Target sequence: MNTLLTDQHTNLLASAQIGHMATSDSKGVPRIIPVCFVEVSGNIYSMIDKKPKVTDMTKLKRLQNILSNPNVSFLIDHYEEDWDKLWYLQINGKASLIDTPHSEMHDQLIRKYPPYTVMNVSHQPLIRIIPESINLWVNNN

Starting binder sequence: GMKEFMEKVYGLTKDPKLKKQWKELIELFDKEMVKFKKFWDGWDDDKDPDEQMLKLGEMLARFMRMMFRKRGKLLKEYKKQTGVELHE

Predicted structure:
Amino acid sequence: MNTLLTDQHTNLLASAQIGHMATSDSKGVPRIIPVCFVEVSGNIYSMIDKKPKVTDMTKLKRLQNILSNPNVSFLIDHYEEDWDKLWYLQINGKASLIDTPHSEMHDQLIRKYPPYTVMNVSHQPLIRIIPESINLWVNNN
Amino acid sequence: GMKEFMEKVYGLTKDPKLKKQWKELIELFDKEMVKFKKFWDGWDDDKDPDEQMLKLGEMLARFMRMMFRKRGKLLKEYKKQTGVELHE
Repeated sequence: MNTLLTDQHTNLLASAQIGHMATSDSKGVPRIIPVCFVEVSGNIYSMIDKKPKVTDMTKLKRLQNILSNPNVSFLIDHYEEDWDKLWYLQINGKASLIDTPHSEMHDQLIRKYPPYTVMNVSHQPLIRIIPESINLWVNNN
Repeated sequence: GMKEFMEKVYGLTKDPKLKKQWKELIELFDKEMVKFKKFWDGWDDDKDPDEQMLKLGEMLARFMRMMFRKRGKLLKEYKKQTGVELHE
């Protein structure tokens, strides 16, 4: 179990709907994408969002980045016109491909993101981020 | 999940205008699910999988932001009318 995340972090992760994951290739070229995610037991899990049956996962450019350079950054934030309520949470860590994740991760992703119910994503590999450092900013002024 | 919660609030809502707005949001939800099913069924194995994954991610982000914004407005109105703040 990863205990780097506090209850405040996990509450924000539960409330946020879209995260942004930054990866880079072996040459350092960055790529940022919006992702659906859940936090389970201190780690971040995200769906690969591909049809499971036909594509060799090791040939996907996004997964090639993670395989060649596991360092990632993950950002969730909140913007609204009441600037007293702004915040962001940045998590840096290592990403890896989890070929046979526990079904709880899929169940939580499907519960959080209803479109997954029509996409038959059970049993797909997931991307796991293990946090190594965390930057939380909350506007209390 | 999300649809189940909206159906619960729809059932609790007594004001006819707000109840109709909940019904319309639930109908929008169902229409969006059809769009996702069509996209998924139309996945083209001969096209760039990263491009199709990016498109699906954009669709997901748009759907989630739209649904939470619209749901939030109706929950705010429900609180104004009833004094009750509901949470999923």

The target is a bacterial PPOX class F420-dependent enzyme, and the binder is a helical minibinder of 88 residues. The site includes a largely nonpolar patch at target P114, P115, Y116, V118 and M119, a charged loop carrying target D49, K50 and K51, and a stretch at target Q17 and I18. The binder's second and third helices supply most of the contacts. All structures and binding outcomes here are computed, not measured.

## Variant 1: F29Y and M64W

Binder F29 in helix 2 rests on target P114, while M64 in helix 3 meets target Q17, I18 and Y113. Would you expect F29Y with M64W to help the binder engage?

Result: No, the pair should greatly hinder engagement. No reliable bound arrangement emerges. The larger side chains may crowd the interface, but neither change can be blamed individually.

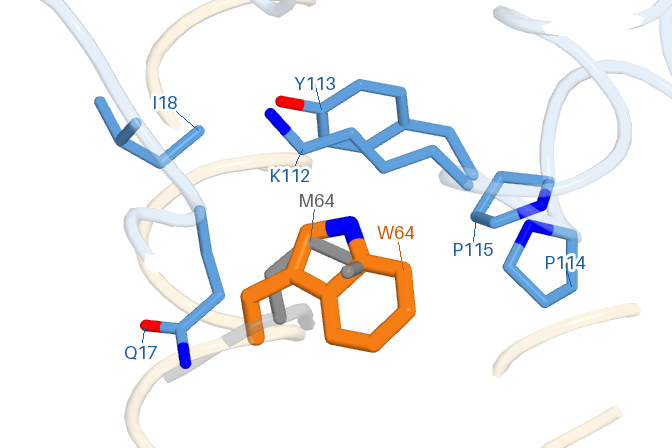
Binder M64W near target Q17, I18 and Y113, with the old side chain gray, the new one orange and target residues blue. These views use one predicted model apiece and draw its polar contacts as dashes; the description keeps to bonds found in a majority of the models.

## Variant 2: L56F

Binder L56 in helix 3 lies against target D49 and M119. Is binding predicted to improve with L56F?

Result: No, it is predicted to be far worse. The ring keeps both partners and adds target Y116, so the contacts do not explain the loss. Perhaps a rigid ring fits this space less well than leucine.

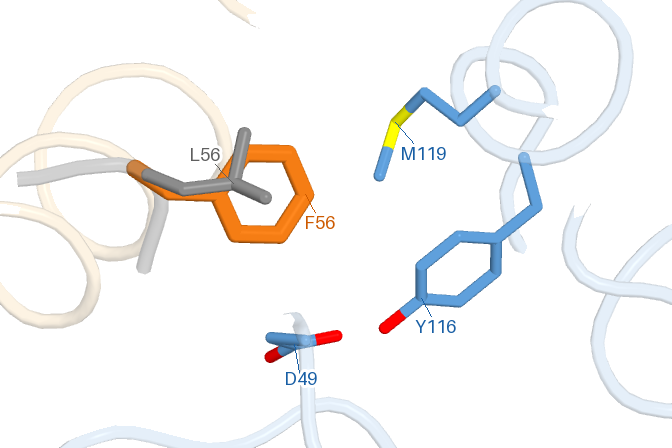
Binder L56F beside target D49, Y116 and M119.

## Variant 3: F63G

Binder F63 in helix 3 sits on target P115. Judge the F63G variant: does predicted binding drop?

Result: Yes, it drops sharply. Glycine makes no lasting contact with the target. Aromatic rings stack well on proline, so losing this one probably costs packing, and glycine may also loosen the helix.

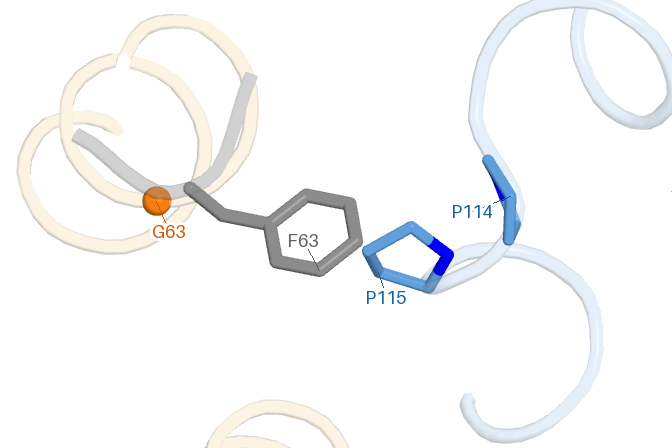
Binder F63G near target P114 and P115.

## Variant 4: W40G

Binder W40 in helix 2 touches target K50, K51, P52 and M119. Its backbone hydrogen-bonds to K51, and it also bonds to the backbone of M119. Would you expect W40G to help?

Result: No, it should hinder engagement. Glycine only grazes target M119. Binder F36 now reaches that residue, but apparently cannot make up for the missing tryptophan.

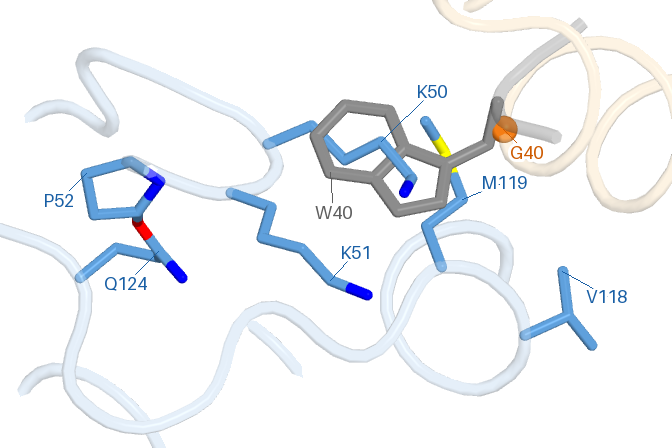
Binder W40G near target K50, K51, P52 and M119.

## Variant 5: D45E

Binder D45, in the loop between helices 2 and 3, just brushes target V54. Does the modelled binder hold on better with D45E?

Result: No, about the same. The longer glutamate settles against target V54, but that contact seems to add little. The starting sequence remains the best design so far.

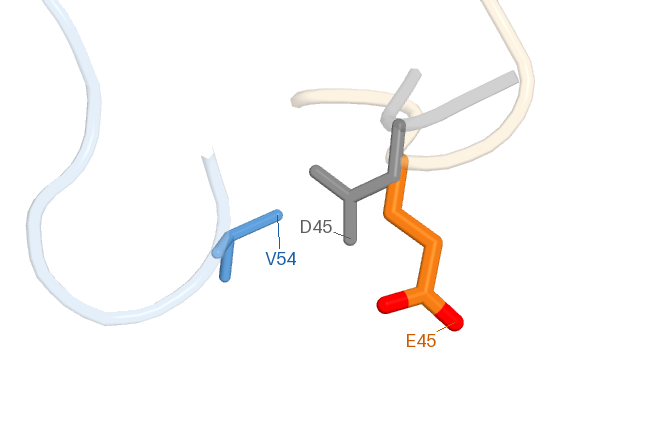
Binder D45E beside target V54.

## Variant 6: M53K

Binder M53 in helix 3 contacts target D49 and L60. Judge the M53K variant: does computed binding drop?

Result: Yes, it drops. Lysine forms a salt bridge with target D49 and touches I33 and R62, but leaves target L60. Repulsion from the positive R62 may outweigh the new charge pair.

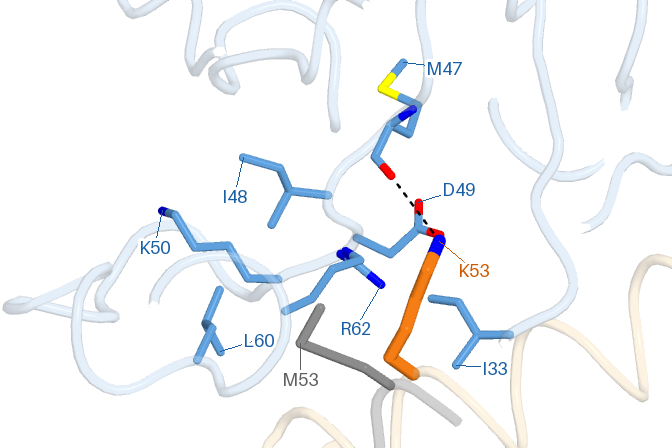
Binder M53K among target I33, D49, L60 and R62.

## Variant 7: F36Y and D50K

Binder F36 in helix 2 leans on target P115. Binder D50 in helix 3 touches target K61 and hydrogen-bonds to its backbone. Would you expect F36Y with D50K to help?

Result: No, together they should severely hinder engagement. The binder can no longer be placed with confidence. An added hydroxyl beside proline or a positive charge beside target K61 could each be responsible.

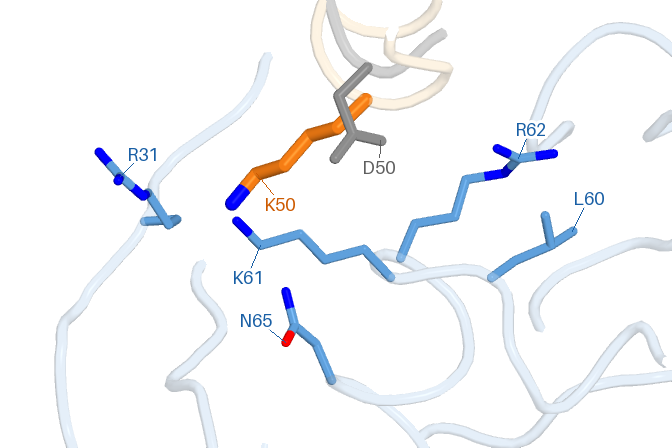
Binder D50K near target R31, K61 and R62.

## Variant 8: F63P

The ring of binder F63 reaches from helix 3 to target P115. Is binding expected to be better with F63P?

Result: No, far worse. The prediction yields no dependable complex. Proline removes the aromatic ring and lacks the backbone hydrogen that a helix needs, so it may disrupt both packing and shape.

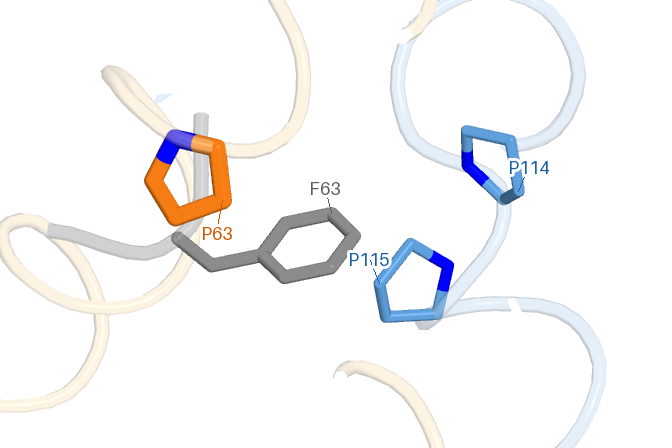
Binder F63P near target P114 and P115.

## Variant 9: F36R

Binder F36 meets the same target P115 from helix 2. Judge the F36R variant: does predicted binding fall?

Result: Yes, it falls steeply. No convincing bound position is found. A charged, flexible arginine is probably a poor replacement for a ring on this nonpolar patch.

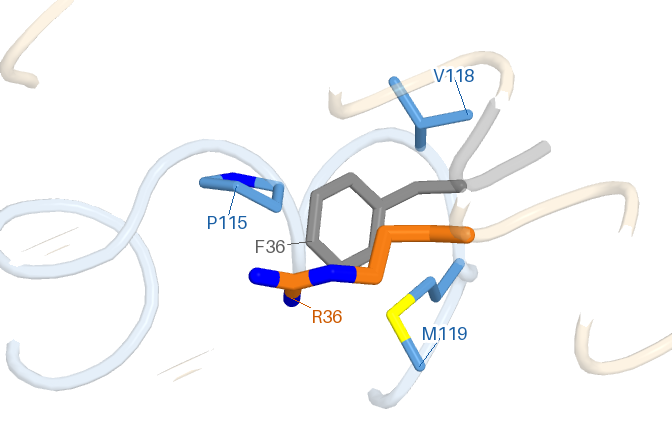
Binder F36R near target P115, V118 and M119.

## Variant 10: W40D

From helix 2, binder W40 spans target K50, K51, P52 and M119. Would you expect W40D to help the binder engage?

Result: No, predicted engagement seems unaffected, and tryptophan stays. Aspartate still touches target M119 and forms a salt bridge with K50. That pairing may offset the lost ring, which glycine has no means of doing.

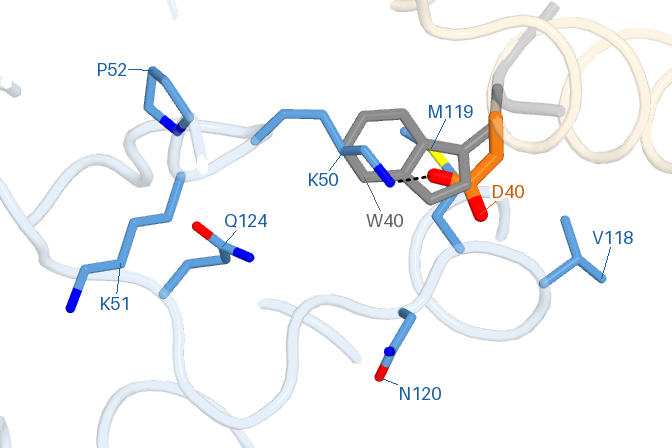
Binder W40D near target K50, K51, P52 and M119.

## Variant 11: M33E

Binder M33 in helix 2 lies across target P114 and P115. Does M33E give better predicted binding?

Result: No, much worse. Glutamate leaves both prolines for target V118, and binder K37 loses its contact there. The prolines likely need nonpolar cover that a carboxylate cannot provide.

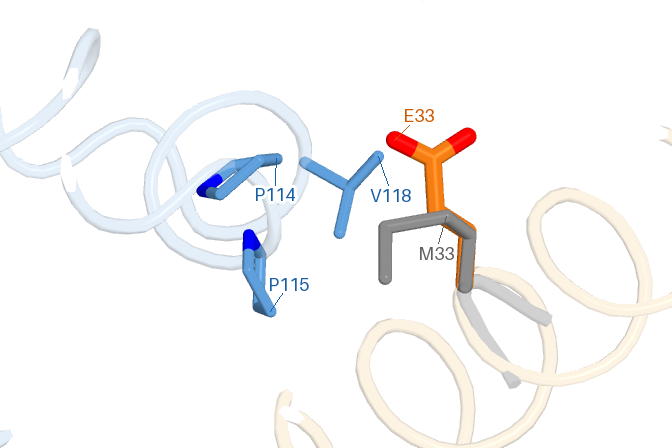
Binder M33E near target P114, P115 and V118.

## Variant 12: F68H

Binder F68 in helix 3 rests against target Q17. Judge the F68H variant: does modelled binding drop?

Result: No, it climbs. This becomes the best design so far, and F68H is carried forward. Histidine touches the same target Q17, so the contacts alone do not explain the gain. A polar ring may simply suit the glutamine amide better.

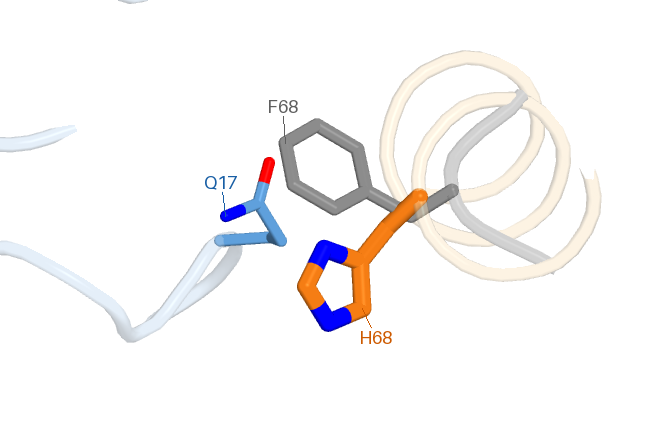
Binder F68H beside target Q17.

## Variant 13: F63M

In the best design so far, binder F63 in helix 3 covers both target P114 and P115. Would you expect F63M to help?

Result: No, it should hinder engagement. Methionine keeps target P115 but loses P114. As with glycine and proline here, the likely lesson is that the broad aromatic face is hard to replace.

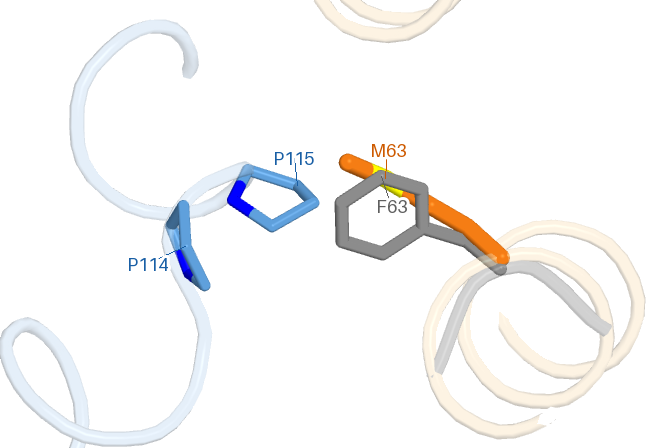
Binder F63M near target P114 and P115.

## Variant 14: D45I

Binder loop residue D45 now lies against target V54. Is the binder predicted to bind better with D45I?

Result: No, about the same, so the change is not kept. Isoleucine also touches target V54. Since acidic and nonpolar side chains fare alike, this contact probably matters little.

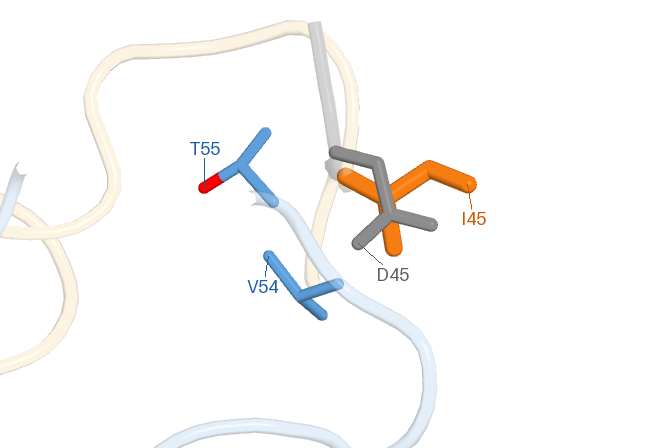
Binder D45I near target V54 and T55.

## Variant 15: D45P and D50E

Binder D45 touches target V54 from the loop. In helix 3, binder D50 now forms a salt bridge with target R31, besides touching K61 and bonding to its backbone. Judge D45P with D50E: does predicted binding drop?

Result: No, it rises, and both changes join F68H in the best design so far. Glutamate keeps the interactions of aspartate, while proline only skims target V54. Proline may stiffen the loop, or the longer acid may reach its partners more comfortably, but their contributions cannot be separated.

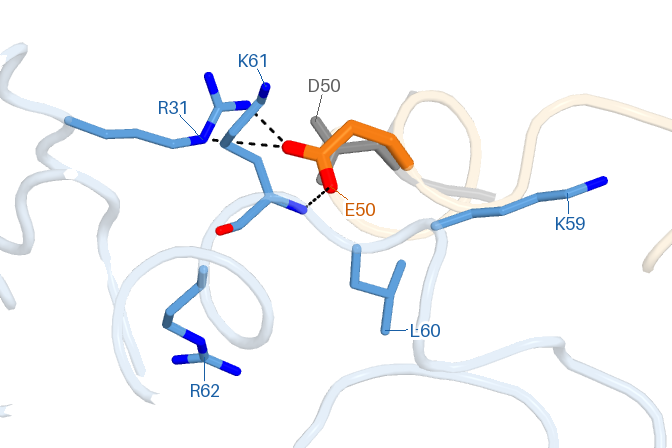
Binder D50E near target R31 and K61.

## Variant 16: W43Y

Binder loop residue W43 contacts target K50, K51 and T55, with a hydrogen bond to T55. Would you expect W43Y to help?

Result: No, it should weaken engagement. Tyrosine retains only target K51. Binder W40 also loses target V121, and binder P49 loses target L60. The larger indole seems better able to span this loop of the target.

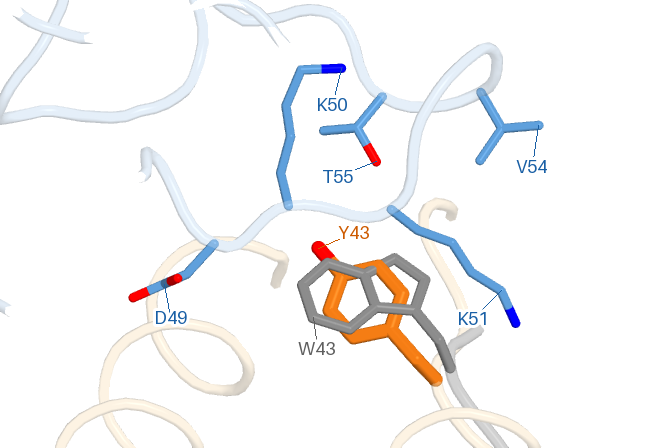
Binder W43Y near target K50, K51 and T55.

## Variant 17: L60W and F63L

In helix 3, binder L60 nestles against target C36, P115 and Y116, and binder F63 covers target P114 and P115. Is computed binding better with L60W and F63L?

Result: No, far worse. The binder's placement becomes uncertain. Tryptophan may overfill its space, and leucine may cover the prolines poorly, though neither is tested alone.

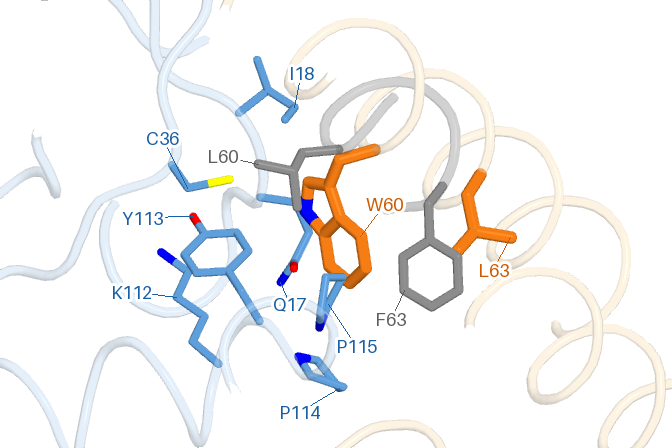
Binder L60W and F63L near target C36, P114 and P115.

## Variant 18: E50Y and A61E

Binder E50 pairs with target R31 and bonds to the backbone of target K61. Farther along helix 3, binder A61 touches target I18. Judge E50Y with A61E: does predicted binding drop?

Result: Yes, it drops a long way. Tyrosine lies against target R31 and I33 without the salt bridge or hydrogen bond, and the new glutamate meets nonpolar target I18. The binder shifts, and its W43 loses the hydrogen bond to target T55. Either change could be the cause.

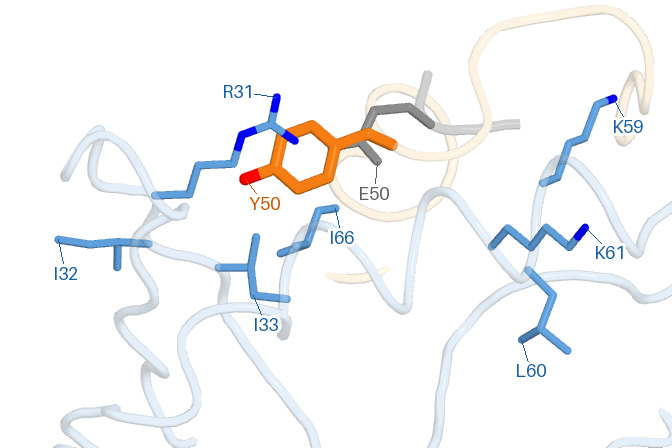
Binder E50Y near target R31, I33 and K61.

## What this target wants

The best design overall is variant 15, which carries D45P, D50E and F68H. It is predicted to bind far better than the starting design, with a confidently modelled interface.

Final binder sequence: GMKEFMEKVYGLTKDPKLKKQWKELIELFDKEMVKFKKFWDGWDPDKDPEEQMLKLGEMLARFMRMMHRKRGKLLKEYKKQTGVELHE

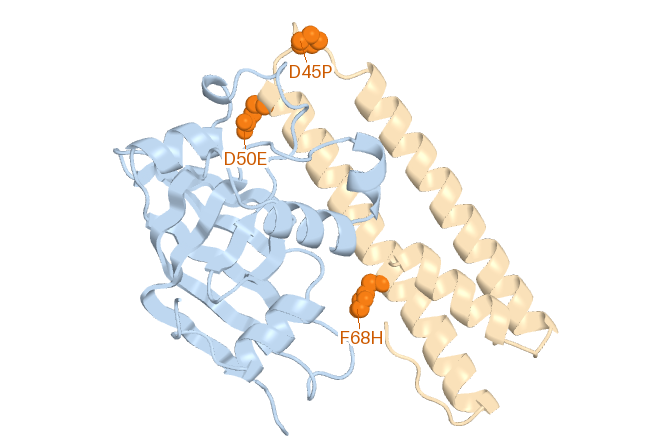
The whole final complex, with the target pale blue, the binder pale orange and the side chains changed by D45P, D50E and F68H as orange spheres.

The predictions favor nonpolar cover over target P114 and P115, supplied by binder M33, F36 and F63. Charged replacements at 33 or 36 fare badly, and every tested replacement of the ring at 63 is unfavorable. Along helix 3, methionine is preferred to lysine at 53, and leucine to phenylalanine at 56. Binder F29, L60, A61 and M64 also seem worth keeping, although larger residues there appear only in paired changes.

Against target K50 and K51, the predictions favor tryptophan at binder 43 and either tryptophan or a salt-bridging aspartate at 40, but not glycine. Histidine at binder 68 suits target Q17. An acid at binder 50 appears to suit target R31 and K61, again on evidence from paired changes, while binder 45 tolerates varied side chains. Overall, the predictions argue against adding charge over the prolines, placing a positive side chain beside target R62, or adding bulk merely to gain contacts.